The target is a bacterial universal stress protein.

Target sequence: MRVMLAIDGSECSKNALDHVAKRPWRKEDCFLIAHVVEPMPVDIGIAYVPNAYSQTDGAVAEAANALVAAALKELREALPEATLESRVAFGMVKAELVGIAKEWHADLMVMGSHGRKGFNRLLLGSVAEEVMKAAPCSVEIVKQH

Starting binder sequence: GEEEEEEEEEEEQLELLRRAIELFDEYDDDEDVILHIRPYEEGGKKVFEFAIIDSEDFYKPPEPEEILEYFEKKKREREQ

A model of the two together, with the target as the first chain:
Amino acid sequence: MRVMLAIDGSECSKNALDHVAKRPWRKEDCFLIAHVVEPMPVDIGIAYVPNAYSQTDGAVAEAANALVAAALKELREALPEATLESRVAFGMVKAELVGIAKEWHADLMVMGSHGRKGFNRLLLGSVAEEVMKAAPCSVEIVKQH
Amino acid sequence: GEEEEEEEEEEEQLELLRRAIELFDEYDDDEDVILHIRPYEEGGKKVFEFAIIDSEDFYKPPEPEEILEYFEKKKREREQ
Repeated sequence: MRVMLAIDGSECSKNALDHVAKRPWRKEDCFLIAHVVEPMPVDIGIAYVPNAYSQTDGAVAEAANALVAAALKELREALPEATLESRVAFGMVKAELVGIAKEWHADLMVMGSHGRKGFNRLLLGSVAEEVMKAAPCSVEIVKQH
Repeated sequence: GEEEEEEEEEEEQLELLRRAIELFDEYDDDEDVILHIRPYEEGGKKVFEFAIIDSEDFYKPPEPEEILEYFEKKKREREQ
């Protein structure tokens, strides 16, 4: 089974990681830890031209990489024989997560029920809708605790 | 036509999904529950199976109606 775990640094995504780490898996199961960095809110008035130049901001990339590395370390300690991969993407969360799941051929996507203040409910509906329309991939949503 | 009927069936599946998410969200944060959403084809149409996984109650996906009944049952138990 190819299992993609979507994280955003929230307690909900850490609880989802912990839940995956406790679950029994086979040696042939593969895992991808994915984090999507979203663009800044529109009303801050910052123009990014060219975006490739703006996307190489070292602090943002370092924070994203550290987040994924910490999650990788935890999962590797719990599942020492599993194949683990990681990925940082930049863009809109639902579009990037669905795109990664298709490209990586995920059988299962796991995510937390809440992100950074309740807006995850709208995101969950959007991800589920995209799965129904585009991705032949199961989604598991883990309640916090 | 057929396209309109397919859109109505898809909207019904989306509404069931939204309701299942709402009920799932009403679980206490200290409960270890997972909402599992599985897309599949039935009769050439795309449908969704929804499952609630609780460490003590279920390890396999129930039918969509069973998911909603399970959430309603747990909600009543919490209120009592």

Every structure here is computed, and each effect comes from comparing predicted interfaces, not from measurement.

The first mutant makes three swaps in the starting binder, our initial reference: Tyr27→Asp, Ile34→Tyr and Leu35→Lys. Loop residue Tyr27 touches and hydrogen-bonds to target Lys143. On the binder's first strand, Ile34 rests against target His19, Glu140 and Val142, while Leu35 touches target Ile141 and pairs with its backbone. If these swaps were made, binding would probably be severely compromised. No reliable pose emerges. A charge beside Ile141 could be costly, but the three effects cannot be separated.

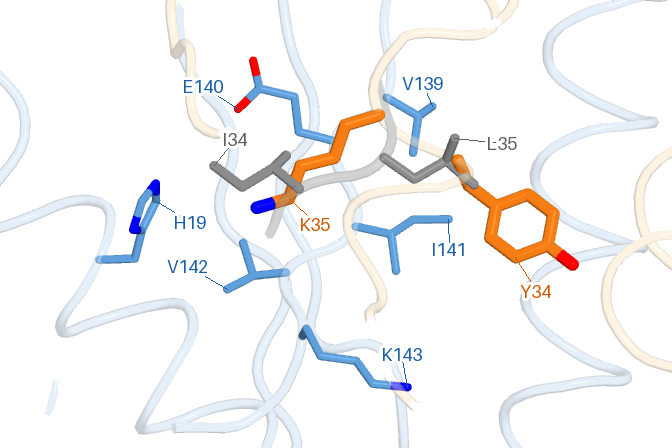
Ile34→Tyr and Leu35→Lys, laid onto the earlier pose near target His19 and Val139 to Lys143, with old side chains gray, new ones orange and target residues blue. Here and below, any dashes link polar atoms that lie close in one sampled model; the text follows the consensus of the predictions, so the two can differ.

Ile34→Val shortens the side chain that meets target His19, Glu140 and Val142. If tested, it should come out level with the reference, which stays. Valine loses His19 but keeps the other two, so a smaller branched hydrophobe seems sufficient.

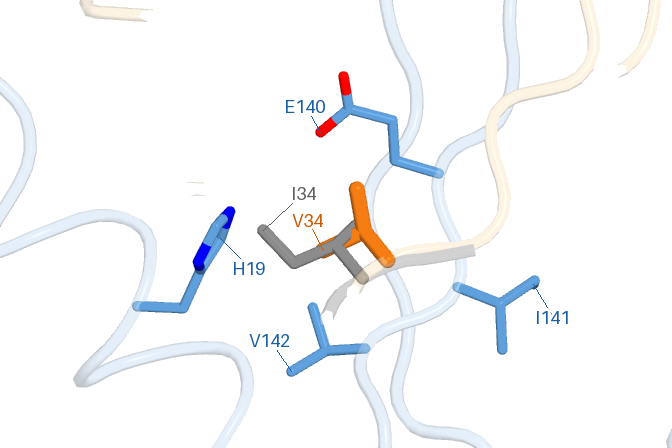
Ile34→Val beside target His19, Glu140, Ile141 and Val142.

Let's talk about Asp32→Ile and Ile53→Gln, on the binder's first and second strands, where neither old residue has a steady target contact. The pair is predicted to help binding and becomes the reference. Ile32 grazes target Asn15, Val142 and Lys143, Gln53 stays clear, and binder Ile21 and Pro39 gain contacts with target Ile141 and Met132, respectively. Isoleucine may suit the strand and nearby Val142 better than aspartate, though neither swap is tested alone.

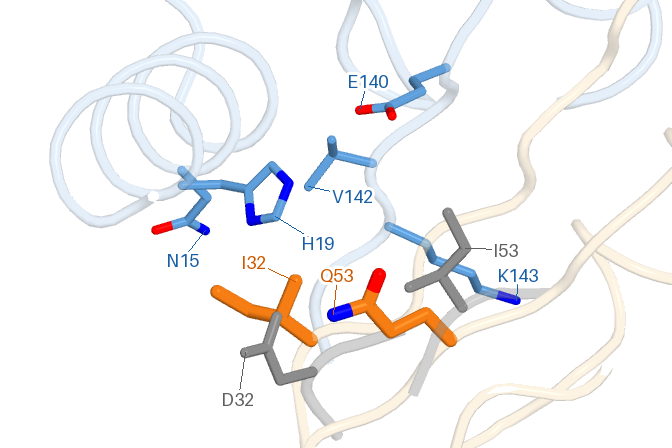
Asp32→Ile and Ile53→Gln, with target Asn15, His19, Glu140, Val142 and Lys143.

Leu35→Asp changes the residue paired with target Ile141, and Phe48→Tyr changes a second-strand ring lying against target Met132. Carrying both, the modelled complex appears far less stable than the reference. The binder finds no dependable placement. Both swaps add polarity beside hydrophobic target residues, and aspartate also favors strands poorly, so either could contribute.

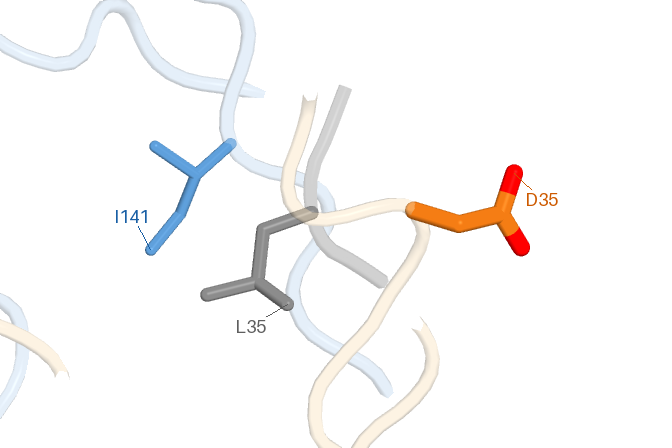
Leu35→Asp beside target Ile141.

Asp29→Pro alters a binder loop residue that only brushes target His145. Predicted binding, given this swap, rises, and Pro29 is carried forward. Proline brushes His145 just as lightly, and binder Ile21 loses target Ile141, so contacts do not explain the gain. Stiffening the loop or removing one of its many negative charges might.

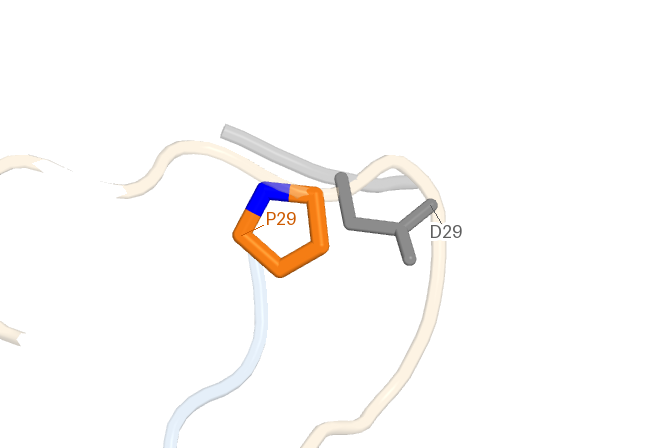
Asp29→Pro, with no target residue close enough to draw.

His36→Arg and Ile37→Val sit on the first strand. His36 hydrogen-bonds to target Glu140, while Ile37 touches target Met132 and pairs with the backbone of target Val139. In this model, the swaps appear to leave the binder no better or worse at binding, and they are not kept. Arg36 forms a salt bridge with Glu140 but approaches the like charge of target Arg23, while Val37 preserves the old contacts. Target Met132 gains binder Ile21 and loses Pro39, Lys46 and Phe48. The gains and losses may cancel.

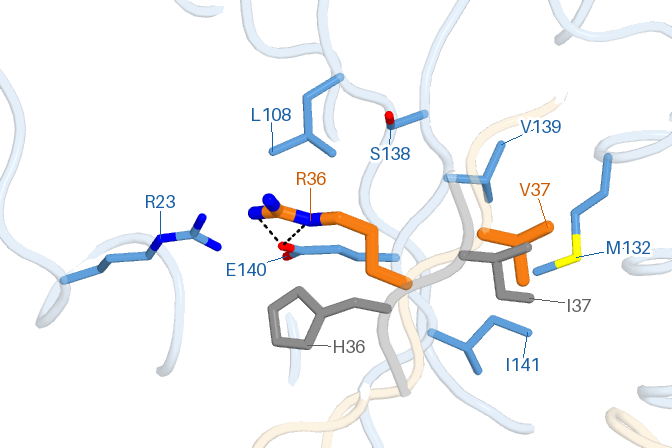
His36→Arg and Ile37→Val among target Arg23, Leu108, Met132 and Ser138 to Ile141.

Arg18→Lys and Glu26→Pro fall in the binder's helix, where the old residues lightly touch target Glu129 and Lys143, respectively. If they were made, binding would probably be compromised. Lys18 has no steady partner, Pro26 still grazes Lys143, and target Met132 trades binder Leu17 and Ile37 for Glu10 and Gln13. This suggests a shifted helix, perhaps from proline's distortion or lysine's shorter reach.

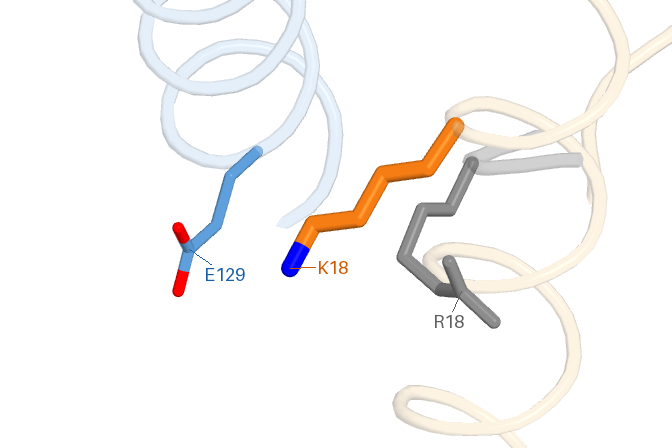
Arg18→Lys near target Glu129.

Leu35→Pro changes only the residue whose backbone pairs with target Ile141. If tested, it should come out far behind the reference. No credible pose remains. Proline lacks the amide hydrogen used in strand pairing. Since the mutants containing Lys35 and Asp35 also lose their pose, this site probably needs both an intact backbone and a hydrophobic, strand-friendly side chain.

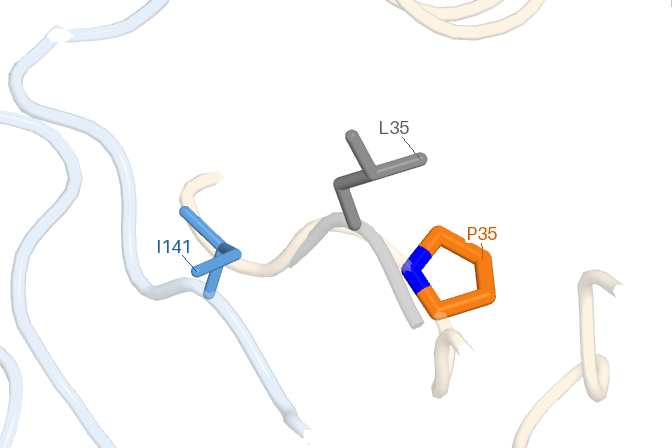
Leu35→Pro beside target Ile141.

Let's talk about Ile34→Asp and Phe48→Trp. Ile34 covers target His19, Glu140 and Val142, and Phe48 meets target Met132. Together the swaps are expected to hurt binding badly. Asp34 hydrogen-bonds to His19 but leaves Val142 and sits near the negative Glu140, and binder His36 loses its hydrogen bond to that glutamate. Trp48 touches target Lys133 instead of Met132. Repulsion and lost hydrophobic cover are plausible causes, although the larger ring may share the blame.

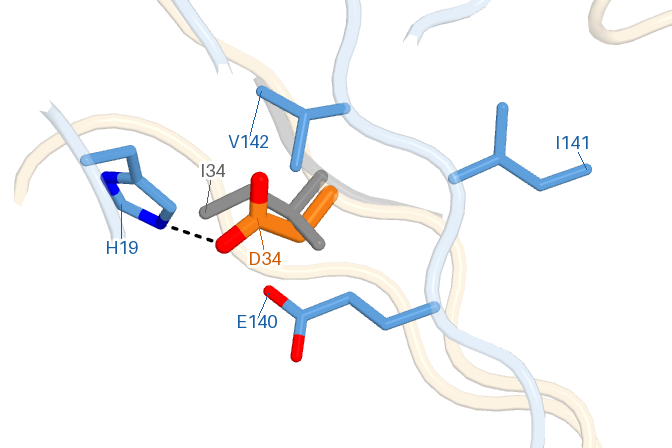
Ile34→Asp beside target His19, Glu140, Ile141 and Val142.

The next mutant combines Leu17→Ala, Tyr27→Phe and Asp28→Tyr. Helix residue Leu17 rests on target Met132, and in the loop Tyr27 and Asp28 hydrogen-bond to target Lys143 and His145, respectively. With these swaps, the predicted complex appears less stable than the reference. Phe27 keeps the bond, which involves the backbone, but Ala17 and Tyr28 have no steady contacts. Either lost contact could account for the decline.

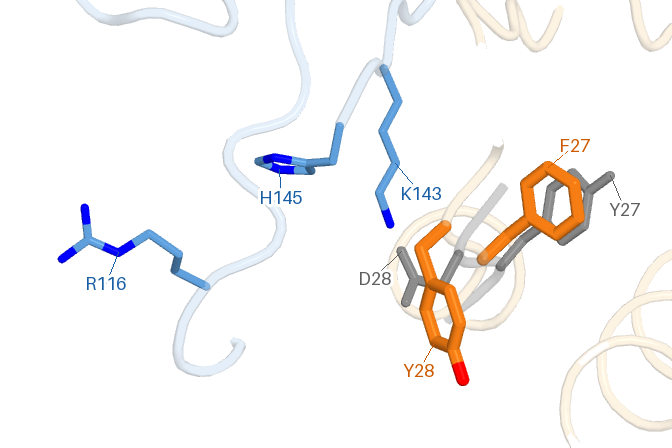
Tyr27→Phe and Asp28→Tyr near target Arg116, Lys143 and His145.

Asp30→Lys, at a loop position that skims target His145, now joins His36→Arg and Ile37→Val, whose old residues engage target Glu140, Met132 and Val139. Computed binding, given all three, rises, and this becomes the reference. Lys30 still only skims His145, Arg36 bridges to Glu140, Val37 holds its contacts, and binder Pro29 gains target Gln144. The two strand swaps were neutral by themselves, so Lys30 seems to make the difference in this combination, possibly by easing charge crowding in the acidic loop.

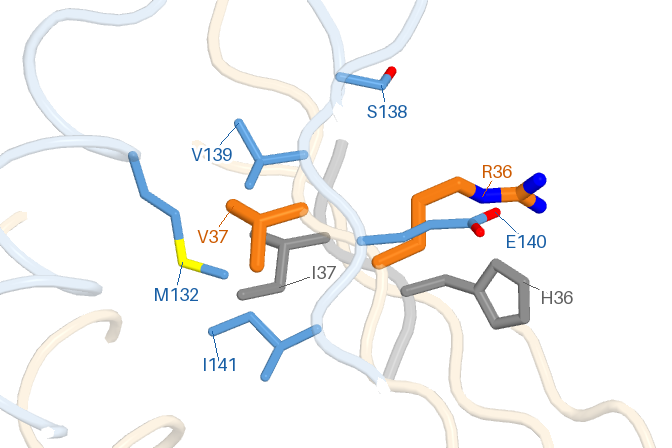
Ile37→Val and His36→Arg against target Met132 and Ser138 to Ile141.

Asp28→Glu lengthens the loop side chain that hydrogen-bonds to target His145. In this model, it appears to leave binding about where it was, and Asp28 stays. Glu28 makes no lasting contact, which suggests that the bond is dispensable.

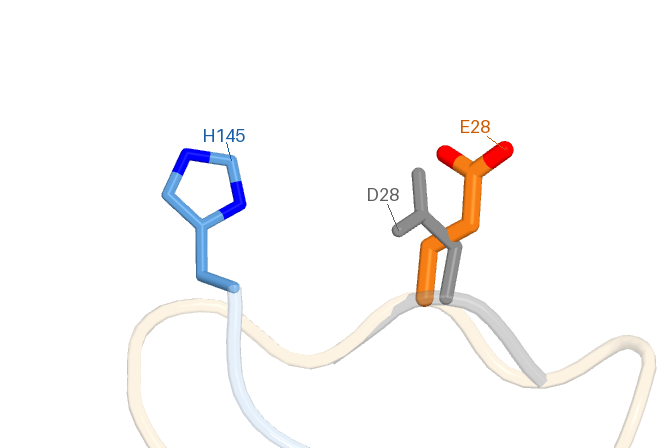
Asp28→Glu near target His145.

Val33→Leu alters a strand residue that touches target Lys143 and pairs with its backbone. If it were made, binding would probably be unchanged, so the reference stands. Leucine gives up the side-chain contact but retains the pairing, which likely matters more, and binder Leu35 regains its packing against target Ile141.

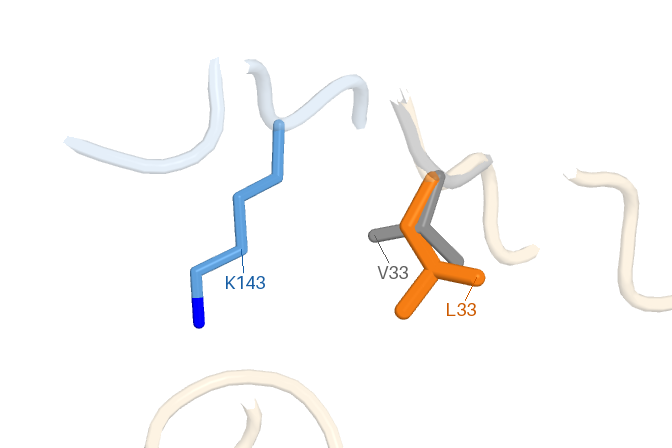
Val33→Leu beside target Lys143.

Glu26→Gln, Tyr27→Leu and Asp28→Glu span the helix end and loop. Glu26 grazes target Lys143, Tyr27 hydrogen-bonds to it, and Asp28 bonds to target His145. If tested, this mutant should come out behind the reference. Gln26 and Leu27 keep their contacts, while Glu28 again loses His145. Glu28 was neutral alone, so suspicion falls on the lost charge at 26 or the lost ring at 27, though the contacts settle neither.

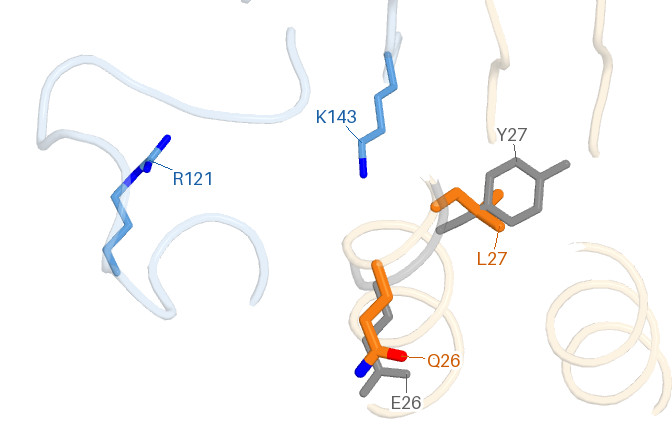
Tyr27→Leu and Glu26→Gln near target Arg121 and Lys143.

Let's talk about Asp28→Glu and Ile34→Val together with Lys46→Leu. Asp28 bonds to target His145, Ile34 meets target His19, Glu140 and Val142, and second-strand Lys46 hydrogen-bonds to the backbone of target Lys133. The set is predicted to make little difference to binding and is not adopted. Glu28 lets go, Val34 keeps all three partners, and Leu46 lies against Lys133. Packing may substitute for the lysine's hydrogen bond.

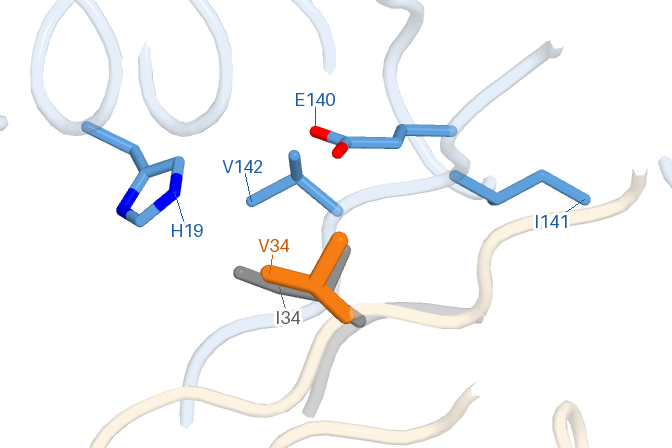
Ile34→Val against target His19, Glu140, Ile141 and Val142.

Arg36→His reverses an earlier swap, at a residue that touches target Ser138 and forms a salt bridge with target Glu140. Carrying it, the modelled complex appears as stable as the reference, and Arg36 remains. Histidine hydrogen-bonds to both target residues, so a polar partner seems to serve as well as a full positive charge.

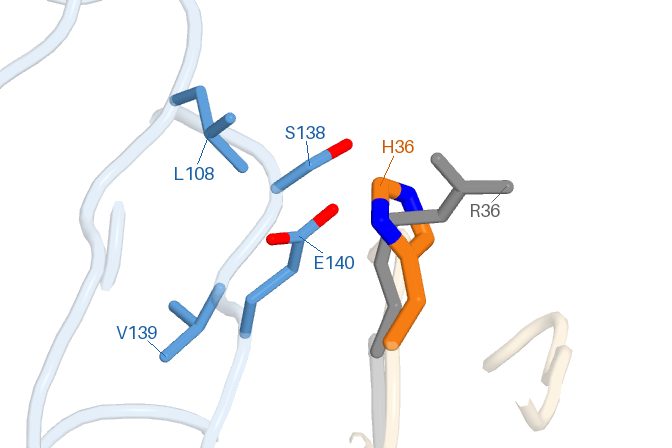
Arg36→His near target Leu108, Ser138, Val139 and Glu140.

Arg18→Met, Glu26→Asp and Glu31→Arg come together. Arg18 now forms a salt bridge with target Glu129, Glu26 grazes target Lys143, and loop residue Glu31 pairs with the backbone of target His145. Predicted binding, given these swaps, drops sharply. Met18 touches Glu129 and target Lys133 but cannot form the bridge, Asp26 still grazes Lys143, and Arg31 loses the backbone pairing. Binder Ile21 also leaves target Gly125 and Ala128. Weakening the helix and loop anchors at once may explain the size of the fall.

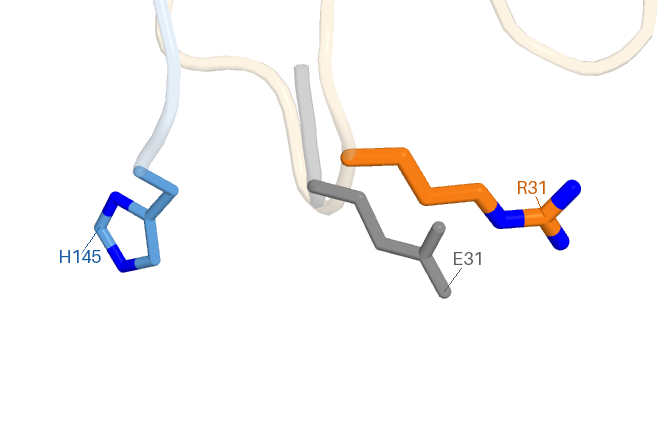
Glu31→Arg near target His145.

The best design overall carries Asp29→Pro, Asp30→Lys, Asp32→Ile, His36→Arg, Ile37→Val and Ile53→Gln. It is predicted to bind far better than the start, with a confidently modelled interface.

Final binder sequence: GEEEEEEEEEEEQLELLRRAIELFDEYDPKEIVILRVRPYEEGGKKVFEFAIQDSEDFYKPPEPEEILEYFEKKKREREQ

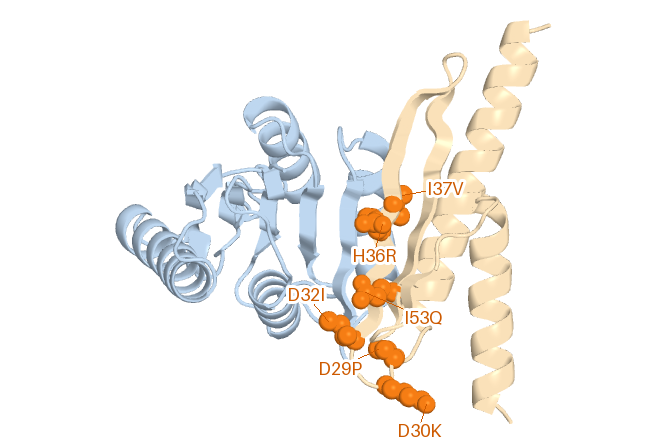
The final complex, with the target pale blue, the binder pale orange and side chains that differ from the start as orange spheres.

The predictions favor a binder that lays a strand along the target's last strand, with binder positions 31, 33, 35 and 37 pairing with the backbones of target His145, Lys143, Ile141 and Val139. They favor branched hydrophobes at binder 32 and 34 over target His19 and Val142, leucine at 35, and arginine or histidine at 36 facing target Glu140. On the binder's helix, the best model places hydrophobic Leu17 and Ile21 against target Met132, Phe24 against target Ile141, and Arg18 opposite target Glu129. Proline at 29 and lysine at 30 are preferred to aspartates in the loop, while modest changes at 28, 33 and 46 are tolerated.

The clearest thing to avoid is proline at 35. On evidence from combined swaps, the predictions also disfavor a charge at 35, an acid at 34, and changes that give up Leu17, Arg18, Glu26, Tyr27, Phe48 or the backbone pairing at 31.